Edits to a minibinder against the thioesterase YigI

The target was the medium/long-chain acyl-CoA thioesterase YigI from an Acidimicrobiia bacterium, possibly a single domain of it. The binding site lay across several strands and their adjoining loops. All structures and outcomes described here were computed, and none was confirmed by experiment.

Target sequence: MSAPQPPPSEFEPSAEPEPIAEPDPAADPAAPADPHAEPAPADLTAPHAARFGPLPEHVLERWSKFCTHGGYFPERMGMVVEELRRDYSRLRLPWRPTFRQRTGVMHGGVIAALVDTTVVPAIAAHYEGDPRMGTINLAVQYLRPVVDRDLVAEAWVEHRGRSVVFCRAEVRSVGAGGEVDLAATATLVFRVSASAVPVDAAD

Starting binder, 82 residues: SDFDDDDDLEDELDDALDAYFAQFADMAQDVMRAIAEASSSGEGDDDFDQAIAMLRQIQEEFMQQMIQVVIEFEEREDERRR

Predicted complex (target, then binder):
Amino acid sequence: MSAPQPPPSEFEPSAEPEPIAEPDPAADPAAPADPHAEPAPADLTAPHAARFGPLPEHVLERWSKFCTHGGYFPERMGMVVEELRRDYSRLRLPWRPTFRQRTGVMHGGVIAALVDTTVVPAIAAHYEGDPRMGTINLAVQYLRPVVDRDLVAEAWVEHRGRSVVFCRAEVRSVGAGGEVDLAATATLVFRVSASAVPVDAAD
Amino acid sequence: SDFDDDDDLEDELDDALDAYFAQFADMAQDVMRAIAEASSSGEGDDDFDQAIAMLRQIQEEFMQQMIQVVIEFEEREDERRR
Repeated sequence: MSAPQPPPSEFEPSAEPEPIAEPDPAADPAAPADPHAEPAPADLTAPHAARFGPLPEHVLERWSKFCTHGGYFPERMGMVVEELRRDYSRLRLPWRPTFRQRTGVMHGGVIAALVDTTVVPAIAAHYEGDPRMGTINLAVQYLRPVVDRDLVAEAWVEHRGRSVVFCRAEVRSVGAGGEVDLAATATLVFRVSASAVPVDAAD
Repeated sequence: SDFDDDDDLEDELDDALDAYFAQFADMAQDVMRAIAEASSSGEGDDDFDQAIAMLRQIQEEFMQQMIQVVIEFEEREDERRR
């Protein structure tokens, strides 16, 4: 039983101000730390993020640990929280060779697990505590095979009833050269405990 | 609990949603077959994009129908509670 040290993650949000003027061409190669590294394009992997508003800071802090807590399934799979918003969640799953099935493509069960995991903060961050949730239905549509690529999953709430929550998800694969393909879509229906209290009502 | 005493209504809701889940699965399977055919021919990201748009429309239509079922269930539940 081992607790692997995570590799250093230098994923930083692009918070640096953009220069007003076009940079000098001779200066551009010196700005990146690794000239072969290509960042995943945020707009291409996260087309739904702008539809959703920010979470309160204390809620965001709590749920940002979703994939690094307790050695549970998301942490064991290597899932990483990229962004959380009201009714919205985006996780990344870095590629691992153990995700391959015999044909060399990623096992569909990996994609389904990522979708089912990604939706949890999208639903649950709305409530105080950690509400009990149960999947009523998970339907995944596999659109393109995934070969040796990272995944980015977006999940969001379409409708929040008293105890039944309707969600959608989309999974994109990200190639080493920055290629982005839609690999899967999903629809999800969840039951949430009727005793769950919204965080905004408690504030 | 007094707030969770409508087992027959909850079963009715679950049965109604199951019918929509089955219909969605059938329609989605047809579109998924078209997507696979478009990918195999290798002839046009336009055909793939159109199939994806159709899939998203089917998802939206069935989801809206199921949402309406839940809304009506909640309204009936409210009237029983009055």

Target residues at the site are numbered 136 and above, so every lower number belongs to the binder. The site mixed nonpolar side chains (L143, V164, F166, V189) with polar ones (N137, Q141, H159, T185, T187) and charged ones (E158, R162, R168, E170, R172, R191). The binder met it with two helices. The first lay over target N137, A139 and Q141, and the second ran from R144 past R168 and F166 to the loop bearing R162. Each candidate carried one edit and was compared with the running best, initially the starting binder.

1. I67F, in the second helix, was predicted to be tolerated, with no clear change. The isoleucine had rested against target H159 and F166, and the phenylalanine kept both contacts while also reaching R160. Binder Q64 gained a hydrogen bond to H159, but I71 lost its contact with that histidine and E77 its salt bridge to R162. The position appeared to have room for an aromatic ring, with gains and losses roughly cancelling. The edit was not kept.

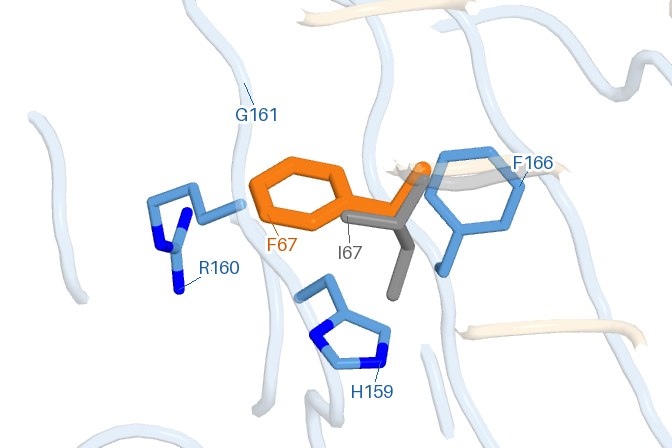
I67F with target H159, R160, G161 and F166, the old binder laid onto the new pose; in the close-ups the old side chain is gray, the new one orange and target residues blue. Throughout, dashed lines are the polar contacts of just the one model drawn; the discussion ignores those that don't recur across predictions.

2. Q59D was expected to give a much weaker binder. From the middle of the second helix, the glutamine had formed hydrogen bonds to target Q141, R168 and T185 and packed against T187. The candidate could not be placed reliably on the target, so its contacts were unknown. Aspartate is one carbon shorter and lacks the amide's hydrogen-bond donor, so it probably could not sustain this network, however attractive its charge might seem beside R168. Q59 stayed.

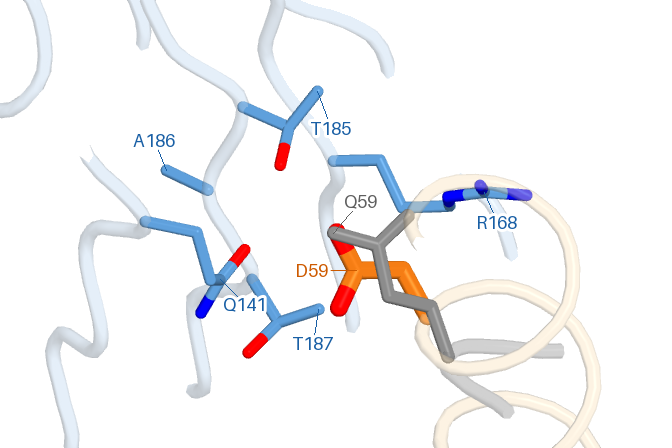
Q59D with target Q141, R168, T185, A186 and T187, the variant laid onto the earlier design's pose.

3. F24Y, in the first helix, performed about as well as the running best in silico. The phenylalanine had packed against target A139 and Q141, whereas the tyrosine made a hydrogen bond to Q141. Adding a hydroxyl to the ring thus seemed to exchange packing for a polar contact of similar worth, and the edit was not carried forward.

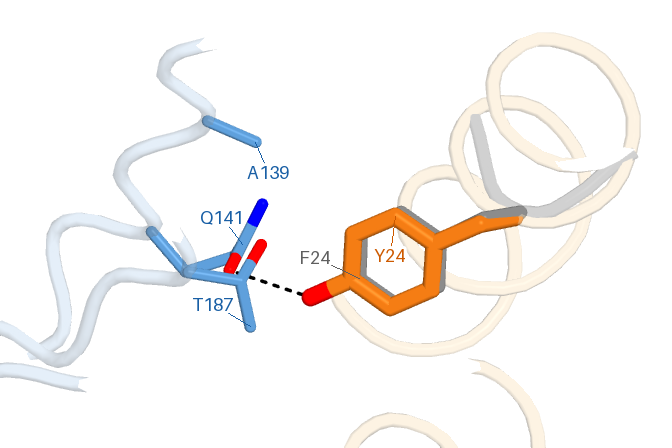
F24Y with target A139, Q141 and T187, the old binder laid onto the new pose.

4. R56M was predicted to be severely damaging. The arginine, in the second helix, had formed a salt bridge with target E170 while lying close to the positive R172. Methionine removed that possible repulsion along with the salt bridge, and no dependable binding arrangement emerged. The pairing with E170 was probably worth much more than any cost of approaching R172. R56 was retained.

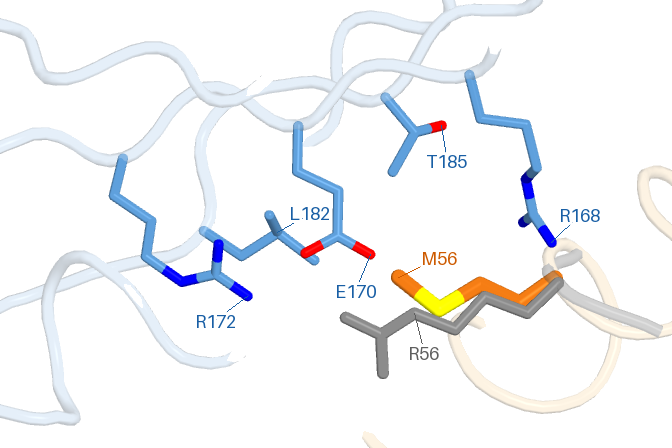
R56M with target R168, E170, R172, L182 and T185.

5. V70N outperformed the running best in silico. The valine, in the later part of the second helix, had touched target V164 and F166, and the asparagine touched only F166. Contacts also changed elsewhere: binder L17 reached F166, and F21 left I136 for A139 and T187, while Q59 and M63 stopped packing against T187. The asparagine made no hydrogen bond to the target, so its own contacts did not explain the gain, which may have come from a slightly different seating of the first helix. This candidate became the running best.

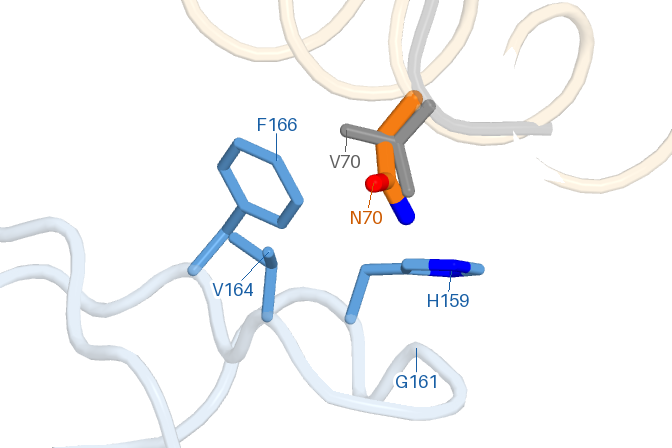
V70N with target H159, G161, V164 and F166.

6. With F21L, the candidate was expected to be a weaker binder. The phenylalanine had spread from the first helix over target N137, L138, A139, T187 and V189, but the leucine reached only N137. A broad, flat ring can cover a stretch of strand surface that a smaller branched side chain cannot, which suggested that nonpolar character alone was insufficient here. F21 stayed.

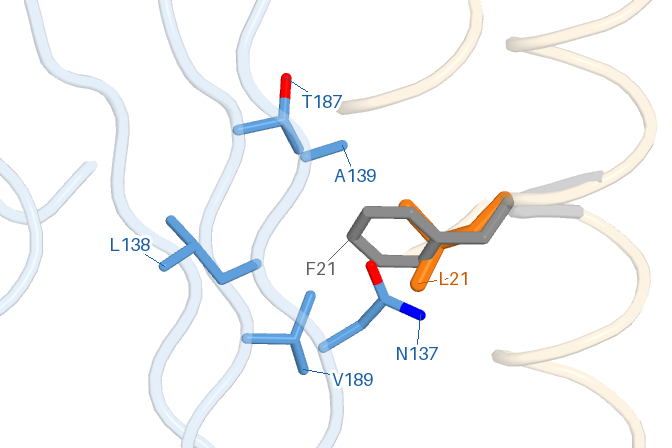
F21L with target N137, L138, A139, T187 and V189.

7. I71K left predicted binding essentially unchanged. The isoleucine in the second helix had packed against target H159, which the lysine only grazed, and binder R56 came near the like-charged R168. Since a flexible, charged side chain served about equally well, this packing contact probably contributed little. The running best kept I71.

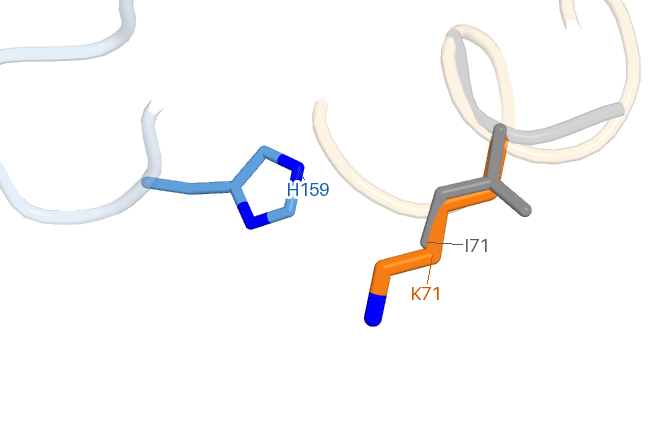
I71K with target H159.

8. E74R underperformed by a wide margin in silico. Toward the end of the second helix, the glutamate had packed against target R162 and formed a hydrogen bond to its backbone. The arginine still packed there and made a hydrogen bond to S163, but it lost the backbone bond and put a positive charge beside R162. Elsewhere, binder F48 gained contact with L143, and R81 was no longer near R162. The likeliest reading was that charge repulsion and the lost backbone bond outweighed these compensations, and the edit was discarded.

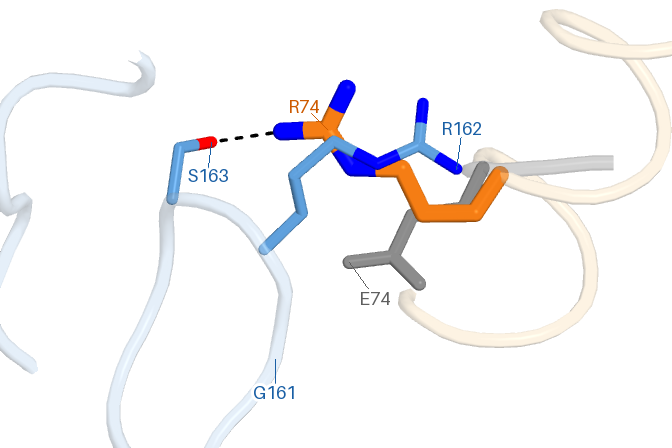
E74R with target G161, R162 and S163.

9. A36R, late in the first helix, was predicted to be advantageous. Neither the alanine nor the arginine made a persistent contact with the target. Two binder neighbours did engage, however: I35 packed against target L143, and S39 formed a hydrogen bond to its backbone. The benefit therefore seemed indirect, perhaps from this end of the helix settling against the L143 loop, although the contacts did not reveal how the arginine would cause that. The running best now carried V70N and A36R.

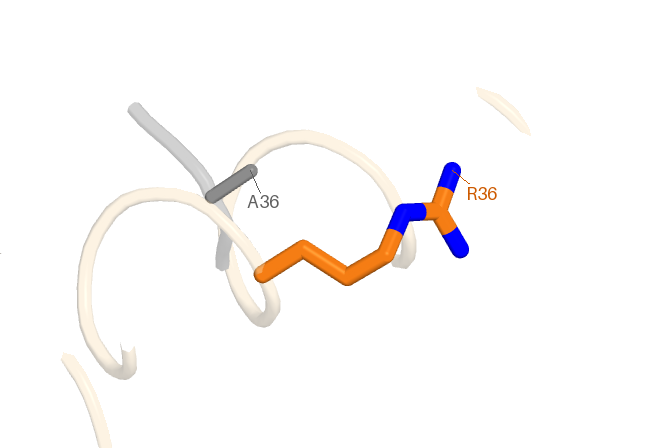
A36R, with no target residue close enough to be drawn.

10. F24W was predicted to be damaging. Like the phenylalanine, the tryptophan packed against target Q141, and it added a hydrogen bond to T187. Binder A28, F48 and Q59 also gained contacts, but M32 lost Q141, and both I35 and S39 disengaged from L143. Given that tyrosine had been tolerated, the position seemed to accept a single ring, while the larger double ring may have nudged the first helix away from the loop. The edit was dropped.

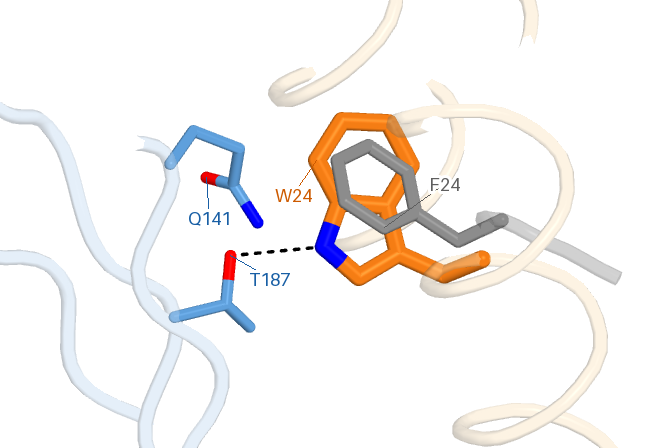
F24W with target Q141 and T187.

11. The candidate with I35V was expected to bind about as strongly as the running best. Valine packed against target L143 from the first helix, just as isoleucine had. Both are branched and nonpolar, and the extra carbon of isoleucine appeared unnecessary for this contact. With no gain, I35 remained.

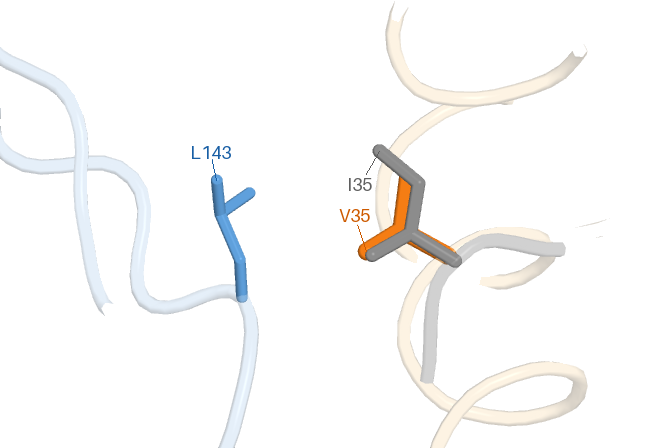
I35V with target L143.

12. L55I, in the second helix, underperformed in silico. Both side chains packed against target Q141, so the direct contact did not account for the decline. Binder M63 gained C167, but I35 and S39 again lost their hold on L143. Isoleucine branches closer to the backbone and suits a helix less well than leucine, which may have altered how the two helices sat together. L55 was kept.

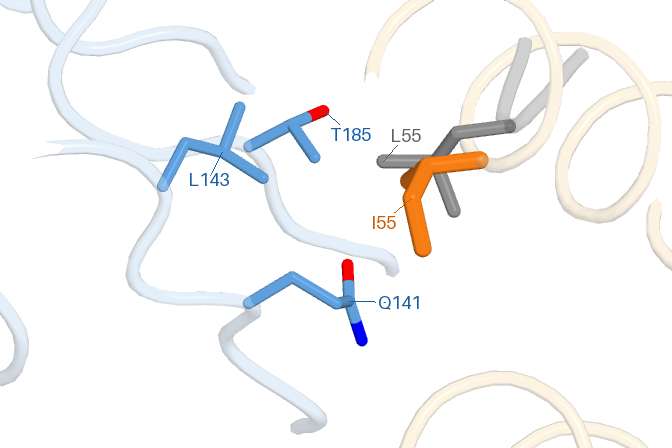
L55I with target Q141, L143 and T185.

13. A weaker binder was expected from M63L. In the centre of the second helix, leucine touched the same target residues as methionine: E158, F166 and R168. Binder F24 gained contact with A139, while the I35 and S39 contacts with L143 disappeared. The unbranched, flexible methionine may have fitted among these large side chains in a way that leucine could not without disturbing the rest of the interface. The edit was not adopted.

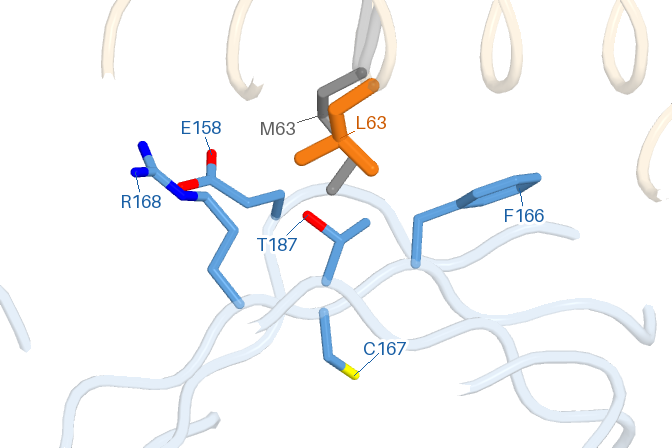
M63L with target E158, F166, C167, R168 and T187.

14. M63F was predicted to be strongly damaging. The ring kept target F166 and R168, lost E158 and added C167 and T187, and the binder shifted on the target. Binder Q59 and Q64 gained hydrogen bonds to T187 and E158. In the first helix, however, L17 lost F166, D18 lost its hydrogen bond to N137, and F21 traded A139 for I136. Together with the leucine result, this suggested a space suited to a slender chain, in which a rigid ring fitted only by displacing the binder. M63 remained.

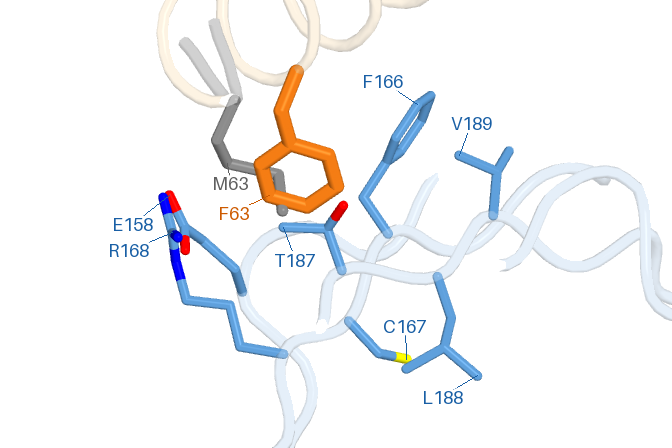
M63F with target E158, F166, C167, R168, T187, L188 and V189.

15. N70K fell far below the running best in silico. The asparagine had packed against target F166, but the lysine candidate yielded no trustworthy complex from which to read contacts. Valine and asparagine, the side chains that had been accommodated here, are both compact and uncharged. Lysine may have been too long for the space, or its charge poorly suited to the nonpolar V164 and F166 near the positive R162 loop. N70 was retained.

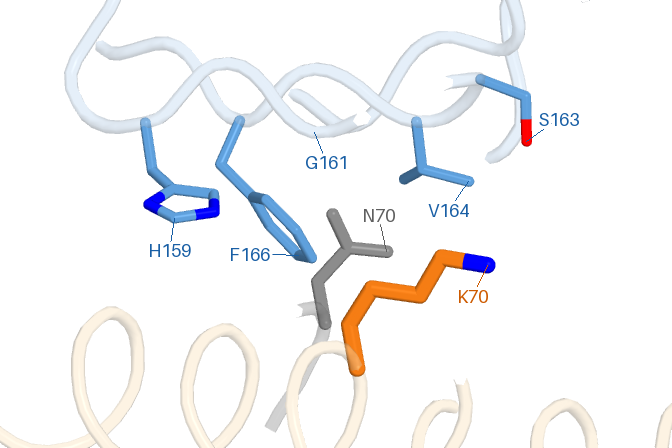
N70K with target H159, G161, S163, V164 and F166.

The best design overall was the ninth candidate, carrying V70N and A36R. It was expected to be a stronger binder than the starting design, and its interface was predicted with confidence.

Final binder: SDFDDDDDLEDELDDALDAYFAQFADMAQDVMRAIREASSSGEGDDDFDQAIAMLRQIQEEFMQQMIQVNIEFEEREDERRR

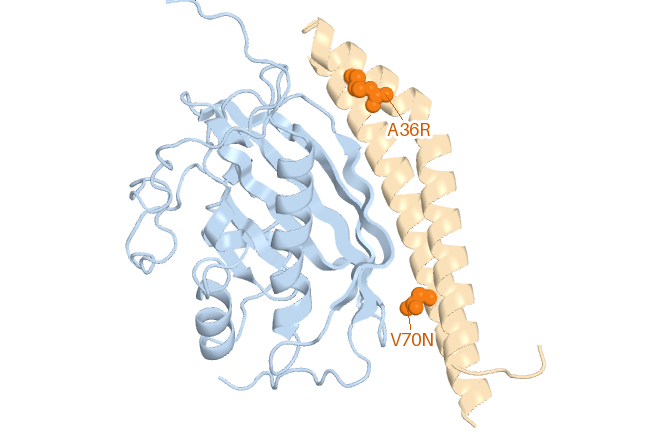
The whole final complex, with the target pale blue, the binder pale orange and the side chains that differ from the start as orange spheres.

For this target, the predictions favored three polar anchors on the binder's second helix: a positive R56 paired with target E170, a glutamine at 59 bonding to Q141, R168 and T185, and an acidic E74 at the R162 loop. Nonpolar packing was favored where the shape matched, with a broad ring at 21 over the N137 to A139 strand, a single ring at 24 and leucine at 55 beside Q141, and flexible methionine at 63 against F166 and R168. Position 70 did best with a compact, neutral asparagine. Arginine at 36 helped without steadily touching the target, possibly by supporting the hold of I35 and S39 on L143. Positions 35, 67 and 71 each tolerated the one substitution tried.

The predictions argued most strongly against removing the charge at 56, shortening Q59 to an acid, putting a positive side chain at 70 or 74, and placing an aromatic ring at 63. They also disfavored leucine at 21 or 63, tryptophan at 24 and isoleucine at 55, so neither similar chemistry nor an added contact was enough to make an edit safe.